# Side-chain swaps in a minibinder against an ArsR family regulator

The target is an ArsR family transcriptional regulator from Thermoprotei, or possibly one domain of it. Its binding site centres on a strand near the N-terminus, where charged and hydrophobic side chains are interspersed, and extends to the following loop and a nearby helix.

Target sequence: MSQQQKQTKELRIVTRPVITIDSIRNDEFKIRLLYIIKHLESISEKALINLVYLLQTEAKVKFKYSFTTIGGVPFSKQLKDDIDILLYLGLVETDAVTRRLKLTSSGLEFLEKNPLNPEELNTLISSIDGLKSKVSAIEAEIDLTTKRVRGMRR

Starting minibinder, 78 residues: GNYYEVTEEMKKMSDKELYEYFAPKLNKEDQVFIFDDEDFAIRFGRVILENEENVIEVEIEPDILSPIYYAIITYEKQ

Predicted complex (target, then binder):
Amino acid sequence: MSQQQKQTKELRIVTRPVITIDSIRNDEFKIRLLYIIKHLESISEKALINLVYLLQTEAKVKFKYSFTTIGGVPFSKQLKDDIDILLYLGLVETDAVTRRLKLTSSGLEFLEKNPLNPEELNTLISSIDGLKSKVSAIEAEIDLTTKRVRGMRR
Amino acid sequence: GNYYEVTEEMKKMSDKELYEYFAPKLNKEDQVFIFDDEDFAIRFGRVILENEENVIEVEIEPDILSPIYYAIITYEKQ
């Protein structure tokens, strides 16, 4: 029976995925995120989002993220979800003082067991290095904005 | 927008009462409702599909980490 001849009504029920380390073992995009954080050692979430945007749009690194602009700043719900998953699984943590992301020891171990292809990794690292000045500028702007917001608190 | 904290009174609604409650809130175009109860969200989706002529699909999707549920209503294209 052709759907073009009769439009049927459908109730679609999506179940919450099981979020485990095994569920991301073959997820090249989350693994790329881990390598970015590893290479930079420490990066704010906002700077990470901007960097991934530039890697995908300017450096043509393969990701799956759809970006929009909110207040002149790139945003992707899919990327935010992926970062939240990495935090939830304990592969990434937020430094209590700086509020920047860094890999945990579990995150480093995960990459040792699930490495990217060496050629892909070298290309990714070269692309990150090519954007270092922009990343530094983004972090500096975030630091100034954070200080201004803290002074304006209340 | 259309977030509903599902109450015991809402859970006790008949299908007719549920439809009468939500029908005036329908935009007659693709729309999202949000509930904090999965069983109610599924029931909502079924009731809307059964009673709204131009609705062709309702998708019930959980938020990735939070216990809230999106009911995504798709209308037939005119």

The binder's second strand pairs with the target strand, with binder I56, V58 and I60 making backbone hydrogen bonds to target E10, R12 and V14. The binder's third helix rests against target L11 and I13, and the loop after its second strand reaches target R16, P17, I19 and D84.

All structures and binding effects described here are inferred by computation, not observed in experiments. Each mutant is made from, and compared with, the best design so far, called the template.

## I to G at position 68

Swapping I to G at position 68, in a binder loop, reduces predicted binding. The isoleucine only grazes target R16, and the mutant cannot be placed reliably on the target. Glycine may loosen the loop, but so marginal a contact does not explain the loss.

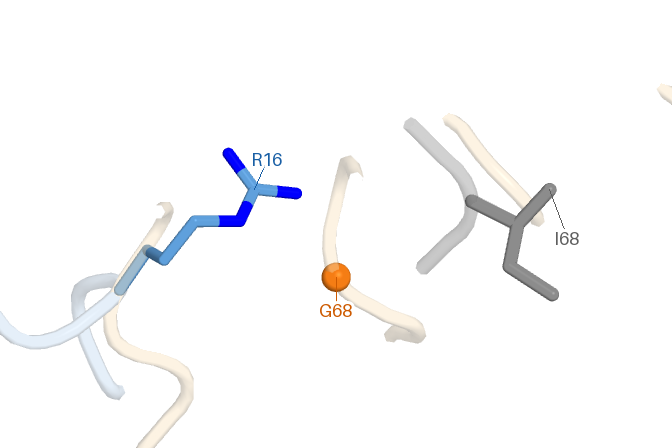
I to G at position 68, overlaid on the template's pose near target R16, with the old side chain gray, the new residue orange and target residues blue. The close-ups each come from a single predicted structure, whose polar contacts are dashed; the text follows the consensus of the predictions, so the two can differ.

## I to L at position 64

Predicted binding is essentially unchanged by I to L at position 64. This loop residue lies against target P17 and I19, and leucine keeps both while also reaching D81 and I85 on the target helix. The two isomers seem to fill this patch comparably, and the starting design remains the template.

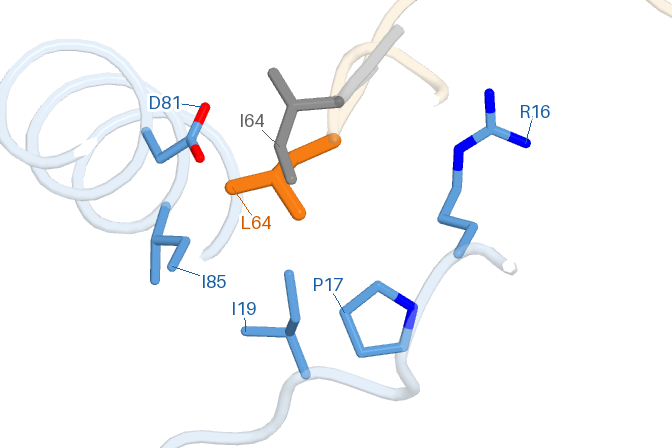
I to L at position 64, with target R16, P17, I19, D81 and I85.

## R to P at position 46 and E to L at position 76

The mutant combining R to P at position 46 with E to L at position 76 scores below the template. Binder R46, in the third helix, brushes target L11, while the loop residue E76 has no consistent partner. No dependable complex emerges for the mutant. Proline lacks the amide hydrogen that a helix needs and may distort this one, although the effects of the two swaps cannot be separated.

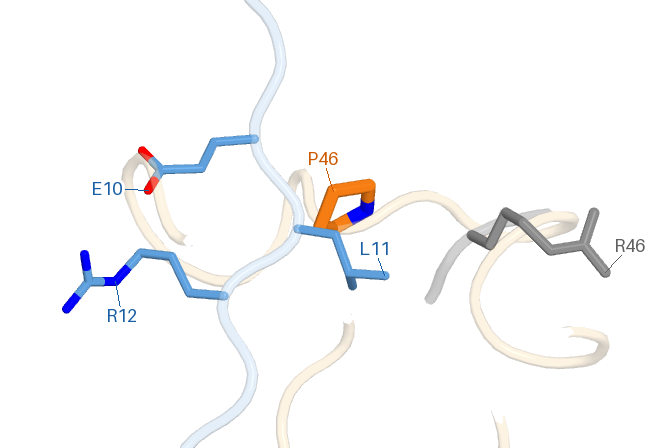
R to P at position 46, overlaid on the template's pose beside target E10, L11 and R12.

## L to F at position 49

With L to F at position 49, predicted binding is improved. From the third helix, both residues lie against target K9, E10 and L11 and make a backbone hydrogen bond to K9. The larger, flat ring plausibly covers this stretch more fully.

The gain comes despite losses elsewhere: binder E52 gives up its hydrogen bond to target K9, and binder E57 and I60 no longer press against target R12 and L11, respectively. This mutant becomes the template.

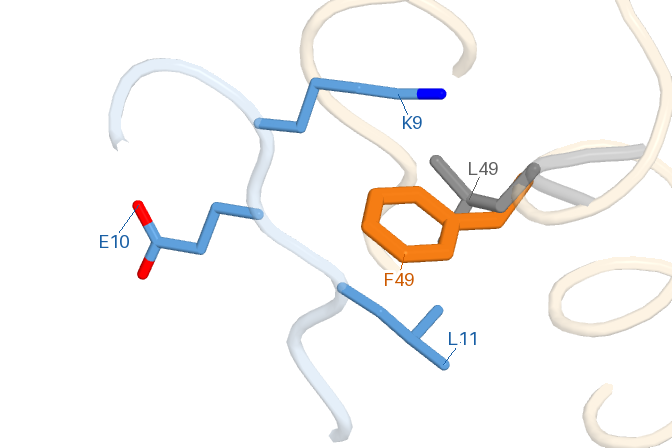
L to F at position 49, with the earlier binder overlaid on the new pose, beside target K9, E10 and L11.

## E to K at position 38

A swap of E to K at position 38 greatly reduces predicted binding. The glutamate sits in the third helix without lasting contact with the target, yet the mutant's placement becomes uncertain. The contacts offer no explanation, though reversing a charge could disturb the binder's own fold or its longer-range electrostatics.

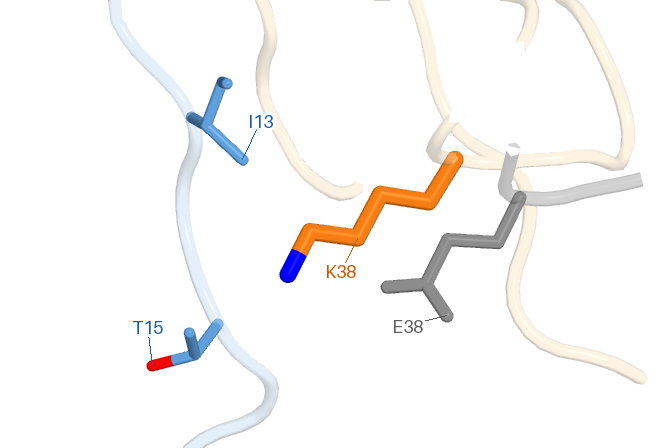
E to K at position 38, overlaid on the template's pose near target I13 and T15.

## E to I at position 59

The mutant with E to I at position 59 scores below the template. On the binder's second strand, E59 lies against target R12 and V14 and forms a salt bridge with R12. Isoleucine generally suits strands but cannot pair with a positive charge, which may matter in this template. The mutant has no reliable bound model in which to check this.

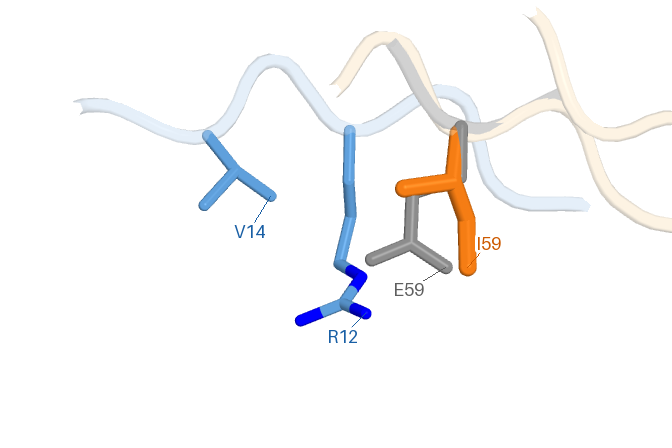
E to I at position 59, with target R12 and V14.

## E to K at position 57

Predicted binding is greatly improved by E to K at position 57. On the second strand, the glutamate has mixed surroundings, forming a salt bridge with target R12 while lying close to the like charge of target E10. Lysine gives up the bridge and settles against E10, and binder E59 loses its contact with target V14.

Relief of the repulsion from E10 is a likely reason for the gain, although the lysine forms no modelled salt bridge of its own. The template now carries both F49 and K57.

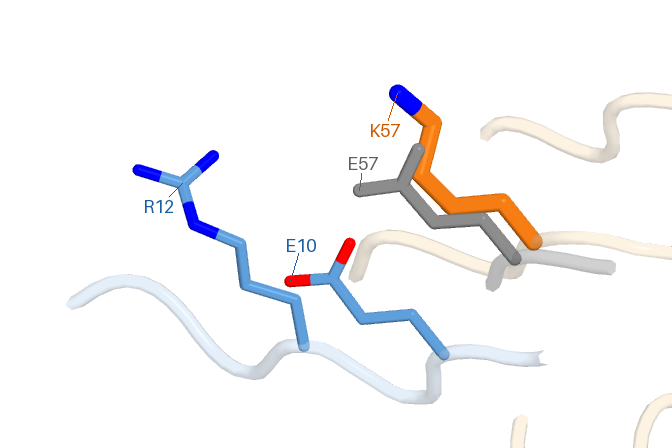
E to K at position 57, with target E10 and R12.

## V to I at position 58 and E to N at position 61

Together, V to I at position 58 and E to N at position 61 leave predicted binding about unchanged. Both lie on the second strand. Binder I58 retains valine's backbone bonds to target E10 and R12 and its contact with L11. Binder N61 stays against target V14 and K77, trading a salt bridge with K77 for a hydrogen bond and removing a negative charge near target D81.

Elsewhere, binder E59 regains target V14, while binder K57 comes near the positive target R12. These gains and losses may cancel, and neither swap is kept.

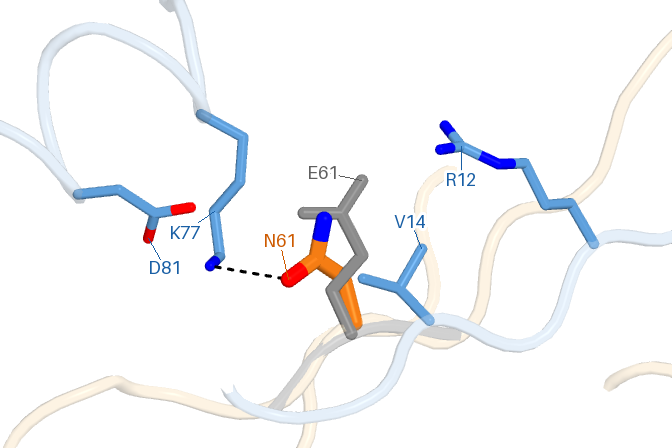
E to N at position 61, with target R12, V14, K77 and D81.

## E to I at position 59 alongside K57

Made on the template that contains K57, E to I at position 59 sharply reduces predicted binding. The isoleucine still touches target R12 from the second strand, but the salt bridge is gone. In this sequence, nonpolar contact apparently does not make up for the charge pair.

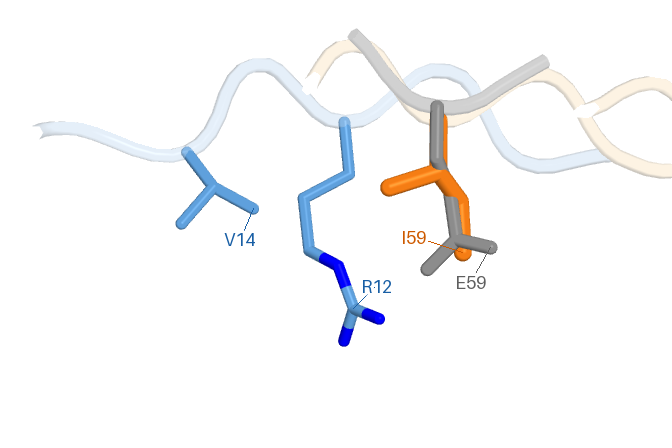
E to I at position 59 in the K57 template, with target R12 and V14.

## E to M at position 61 and D to E at position 63

Pairing E to M at position 61 with D to E at position 63 gives a mutant that scores far below the template. On the strand, methionine touches target V14, K77 and Q78, escaping the repulsion from D81 but forfeiting the salt bridge with K77. In the loop, E63 behaves like the aspartate, with a backbone hydrogen bond to target R16, a salt bridge with K80 and the like charge of D84 nearby.

Binder S66 and Y69 gain hydrogen bonds to target R16, whereas binder L65 leaves target D84. The lost bridge or a shifted loop could be responsible, and neither swap can be singled out.

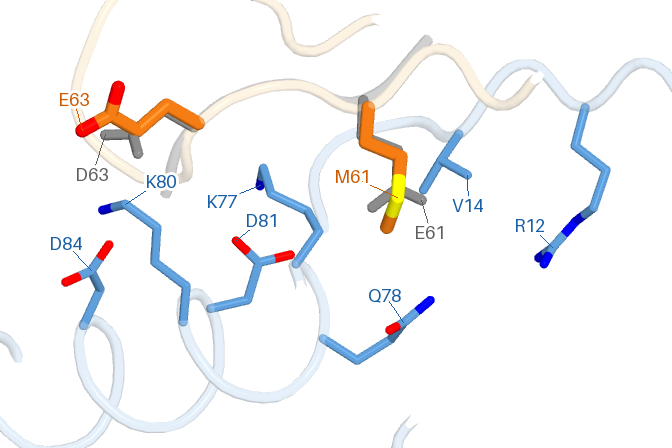
E to M at position 61 and D to E at position 63, with target residues including V14, K77, Q78, K80, D81 and D84.

## I to L at position 60 and Y to F at position 70

Predicted binding is strongly reduced when I to L at position 60 accompanies Y to F at position 70. On the second strand, leucine preserves the backbone bonds to target R12 and V14 and the contact with I13. On the third, phenylalanine keeps target K77 and K80 and adds F75. Binder S66 and Y69 even gain hydrogen bonds to target R16 and V14, respectively.

These contacts do not account for the drop. Losing isoleucine's strand-favoring branched shape or tyrosine's hydroxyl might contribute.

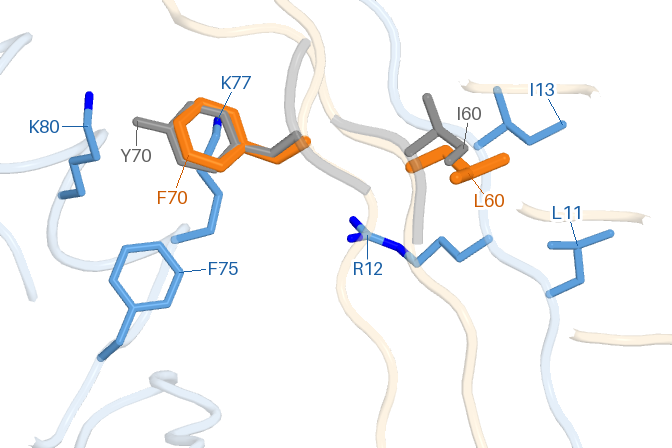
I to L at position 60 and Y to F at position 70, with target L11, R12, I13, F75, K77 and K80.

## L to F at position 65 and Y to F at position 70

The mutant carrying L to F at position 65 and Y to F at position 70 scores far below the template. In the loop, F65 adds target I19 to leucine's contacts with D84 and Y88, and on the third strand F70 again adds target F75. Binder S66 gains a backbone hydrogen bond to target R16, but binder D30 loses its bond to target T68, and binder I64 parts from target D84.

A bulkier residue at position 65 may displace its neighbors. F70 is shared with the previous mutant, which casts suspicion on it, but it is not tested alone.

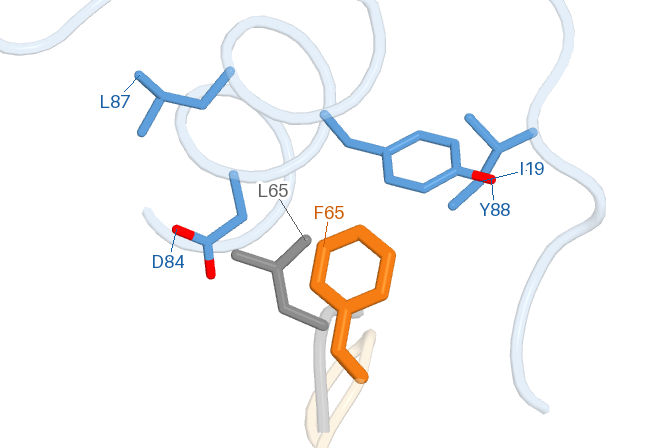
L to F at position 65, with target I19, D84, L87 and Y88.

## S to D at position 66

Changing S to D at position 66 reduces predicted binding by a wide margin. The loop serine makes only glancing contact with target R16, and the mutant finds no well-defined position on the target. A nearby arginine is thus no guarantee that an acid will help. With binder E61 and D63 close in sequence, more negative charge may upset the loop's shape.

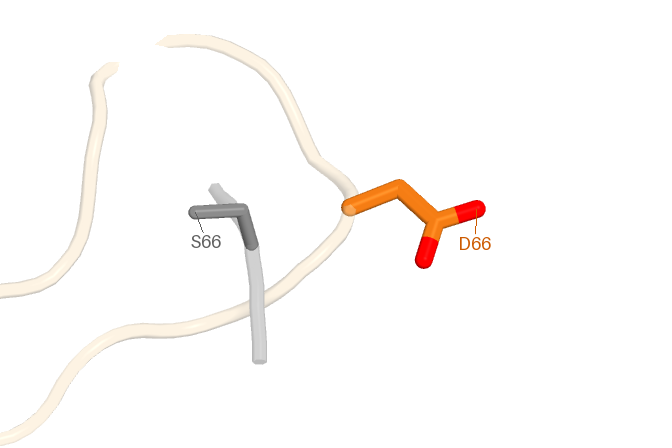
S to D at position 66, overlaid on the template's pose, with no target residue near enough to draw.

## K to L at position 57

With K to L at position 57, the mutant scores far below the template. The strand lysine lies against target E10, whereas the leucine's contacts are unknown because the modelled complex is unreliable. If removing glutamate's repulsion were all that mattered here, a neutral residue might serve. The result suggests that lysine's positive charge or long, flexible chain also contributes.

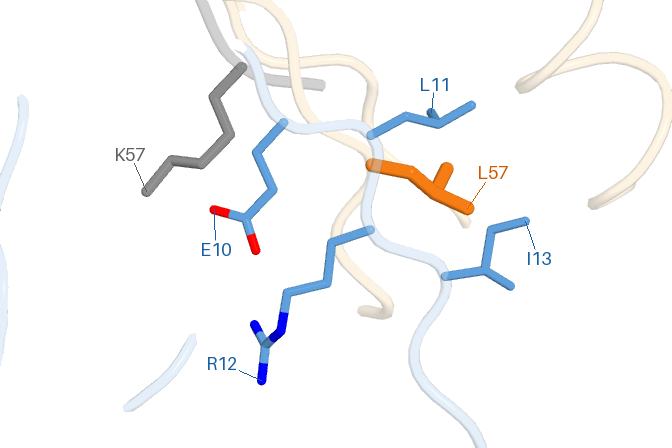
K to L at position 57, overlaid on the template's pose beside target E10, L11, R12 and I13.

## I to T at position 56 and S to E at position 66

Predicted binding is greatly reduced by I to T at position 56 combined with S to E at position 66. In the template, the strand residue I56 pairs with target E10 through its backbone, and the loop residue S66 skims target R16. Threonine could in principle keep that backbone bond, but the mutant's arrangement is uncertain. The result echoes the earlier acid at position 66, although either swap may be the cause.

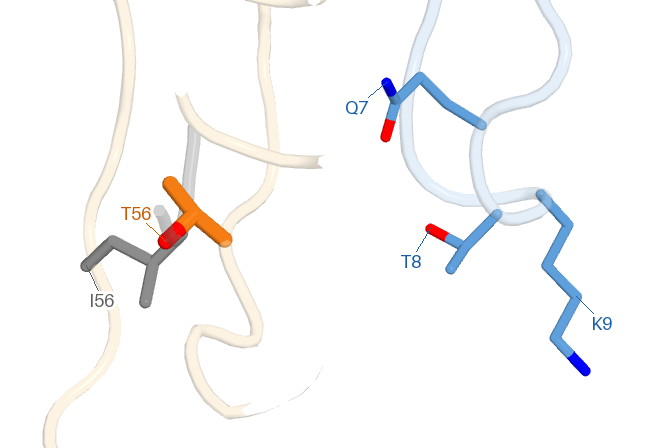
I to T at position 56, with target Q7, T8 and K9.

## D to Q at position 30

The swap of D to Q at position 30 scores far below the template. From a binder loop, the aspartate touches and hydrogen bonds to target T68, outside the paired strands. Glutamine is longer and uncharged, so it may fail to reproduce that geometry, though the mutant yields no trustworthy complex to confirm it.

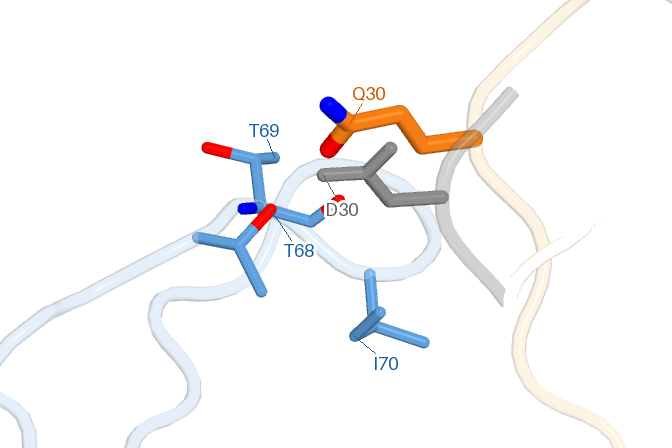
D to Q at position 30, overlaid on the template's pose beside target T68, T69 and I70.

## E to I at position 59 and I to G at position 68

Combining E to I at position 59 with I to G at position 68 improves predicted binding. On the strand, I59 loses glutamate's salt bridge with target R12 and only lightly touches R12 and V14. In the loop, G68 grazes target R16, where the isoleucine has no stable contact. Binder E61 also loses its salt bridge with target K77, so the contacts do not explain the gain.

Each swap alone reduces predicted binding, G68 in the starting design and I59 in two templates, including this one. Perhaps a more flexible loop lets the strand accommodate isoleucine. Both swaps are carried forward.

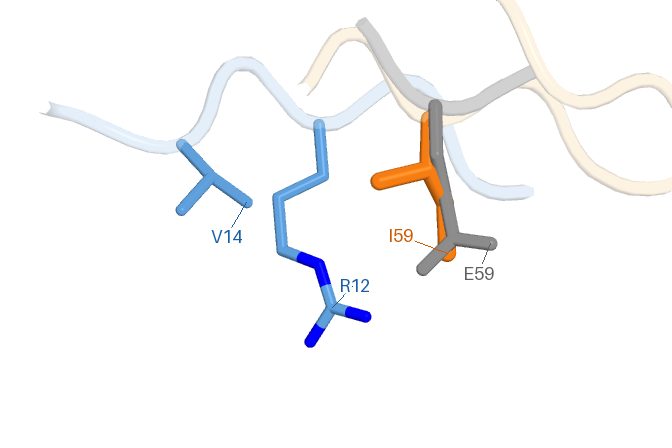
E to I at position 59 in the double mutant, with target R12 and V14.

## The design with F49, K57, I59 and G68

The best design carries L to F at position 49, E to K at position 57, E to I at position 59 and I to G at position 68. Its predicted binding is greatly improved over the start, and its interface is modelled with confidence.

Final sequence: GNYYEVTEEMKKMSDKELYEYFAPKLNKEDQVFIFDDEDFAIRFGRVIFENEENVIKVIIEPDILSPGYYAIITYEKQ

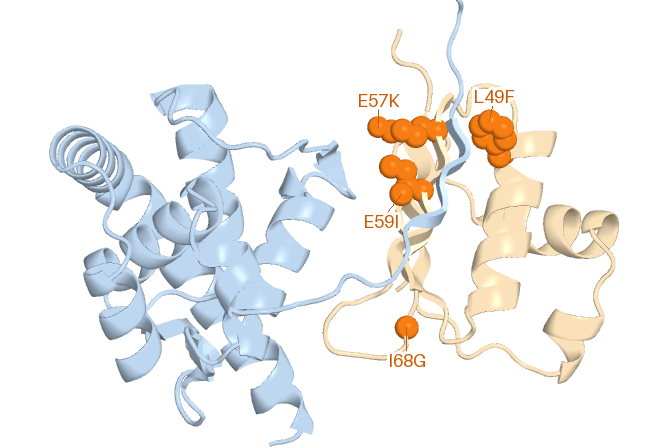
The final complex, with the target pale blue, the binder pale orange and side chains that differ from the start shown as orange spheres.

## What this target wants from a binder

The predictions favor a binder strand whose backbone at positions 56, 58 and 60 pairs with target E10, R12 and V14, flanked by hydrophobic cover from binder I42 and an aromatic residue at position 49. At position 57, beside target E10, they prefer lysine to either glutamate or leucine.

Further along, binder P62 and D63 hold target R16, with D63 also bridging to target K80. Aliphatic residues at binder positions 64 and 65 cover target P17, I19, I85 and Y88, and either isoleucine or leucine serves at 64. Binder D30 supplies a short hydrogen-bonding side chain for target T68, while binder V32, Y70 and I72 cover the surface around target I70, F75 and K77.

The predictions disfavor lysine at binder position 38, glutamine at 30 and an acid at 66. Proline at 46, leucine at 60, methionine at 61 and phenylalanine at 65 or 70 are suspect only through double mutants. Isoleucine at 59 is favored only together with glycine at 68, and otherwise a glutamate facing target R12 is preferred.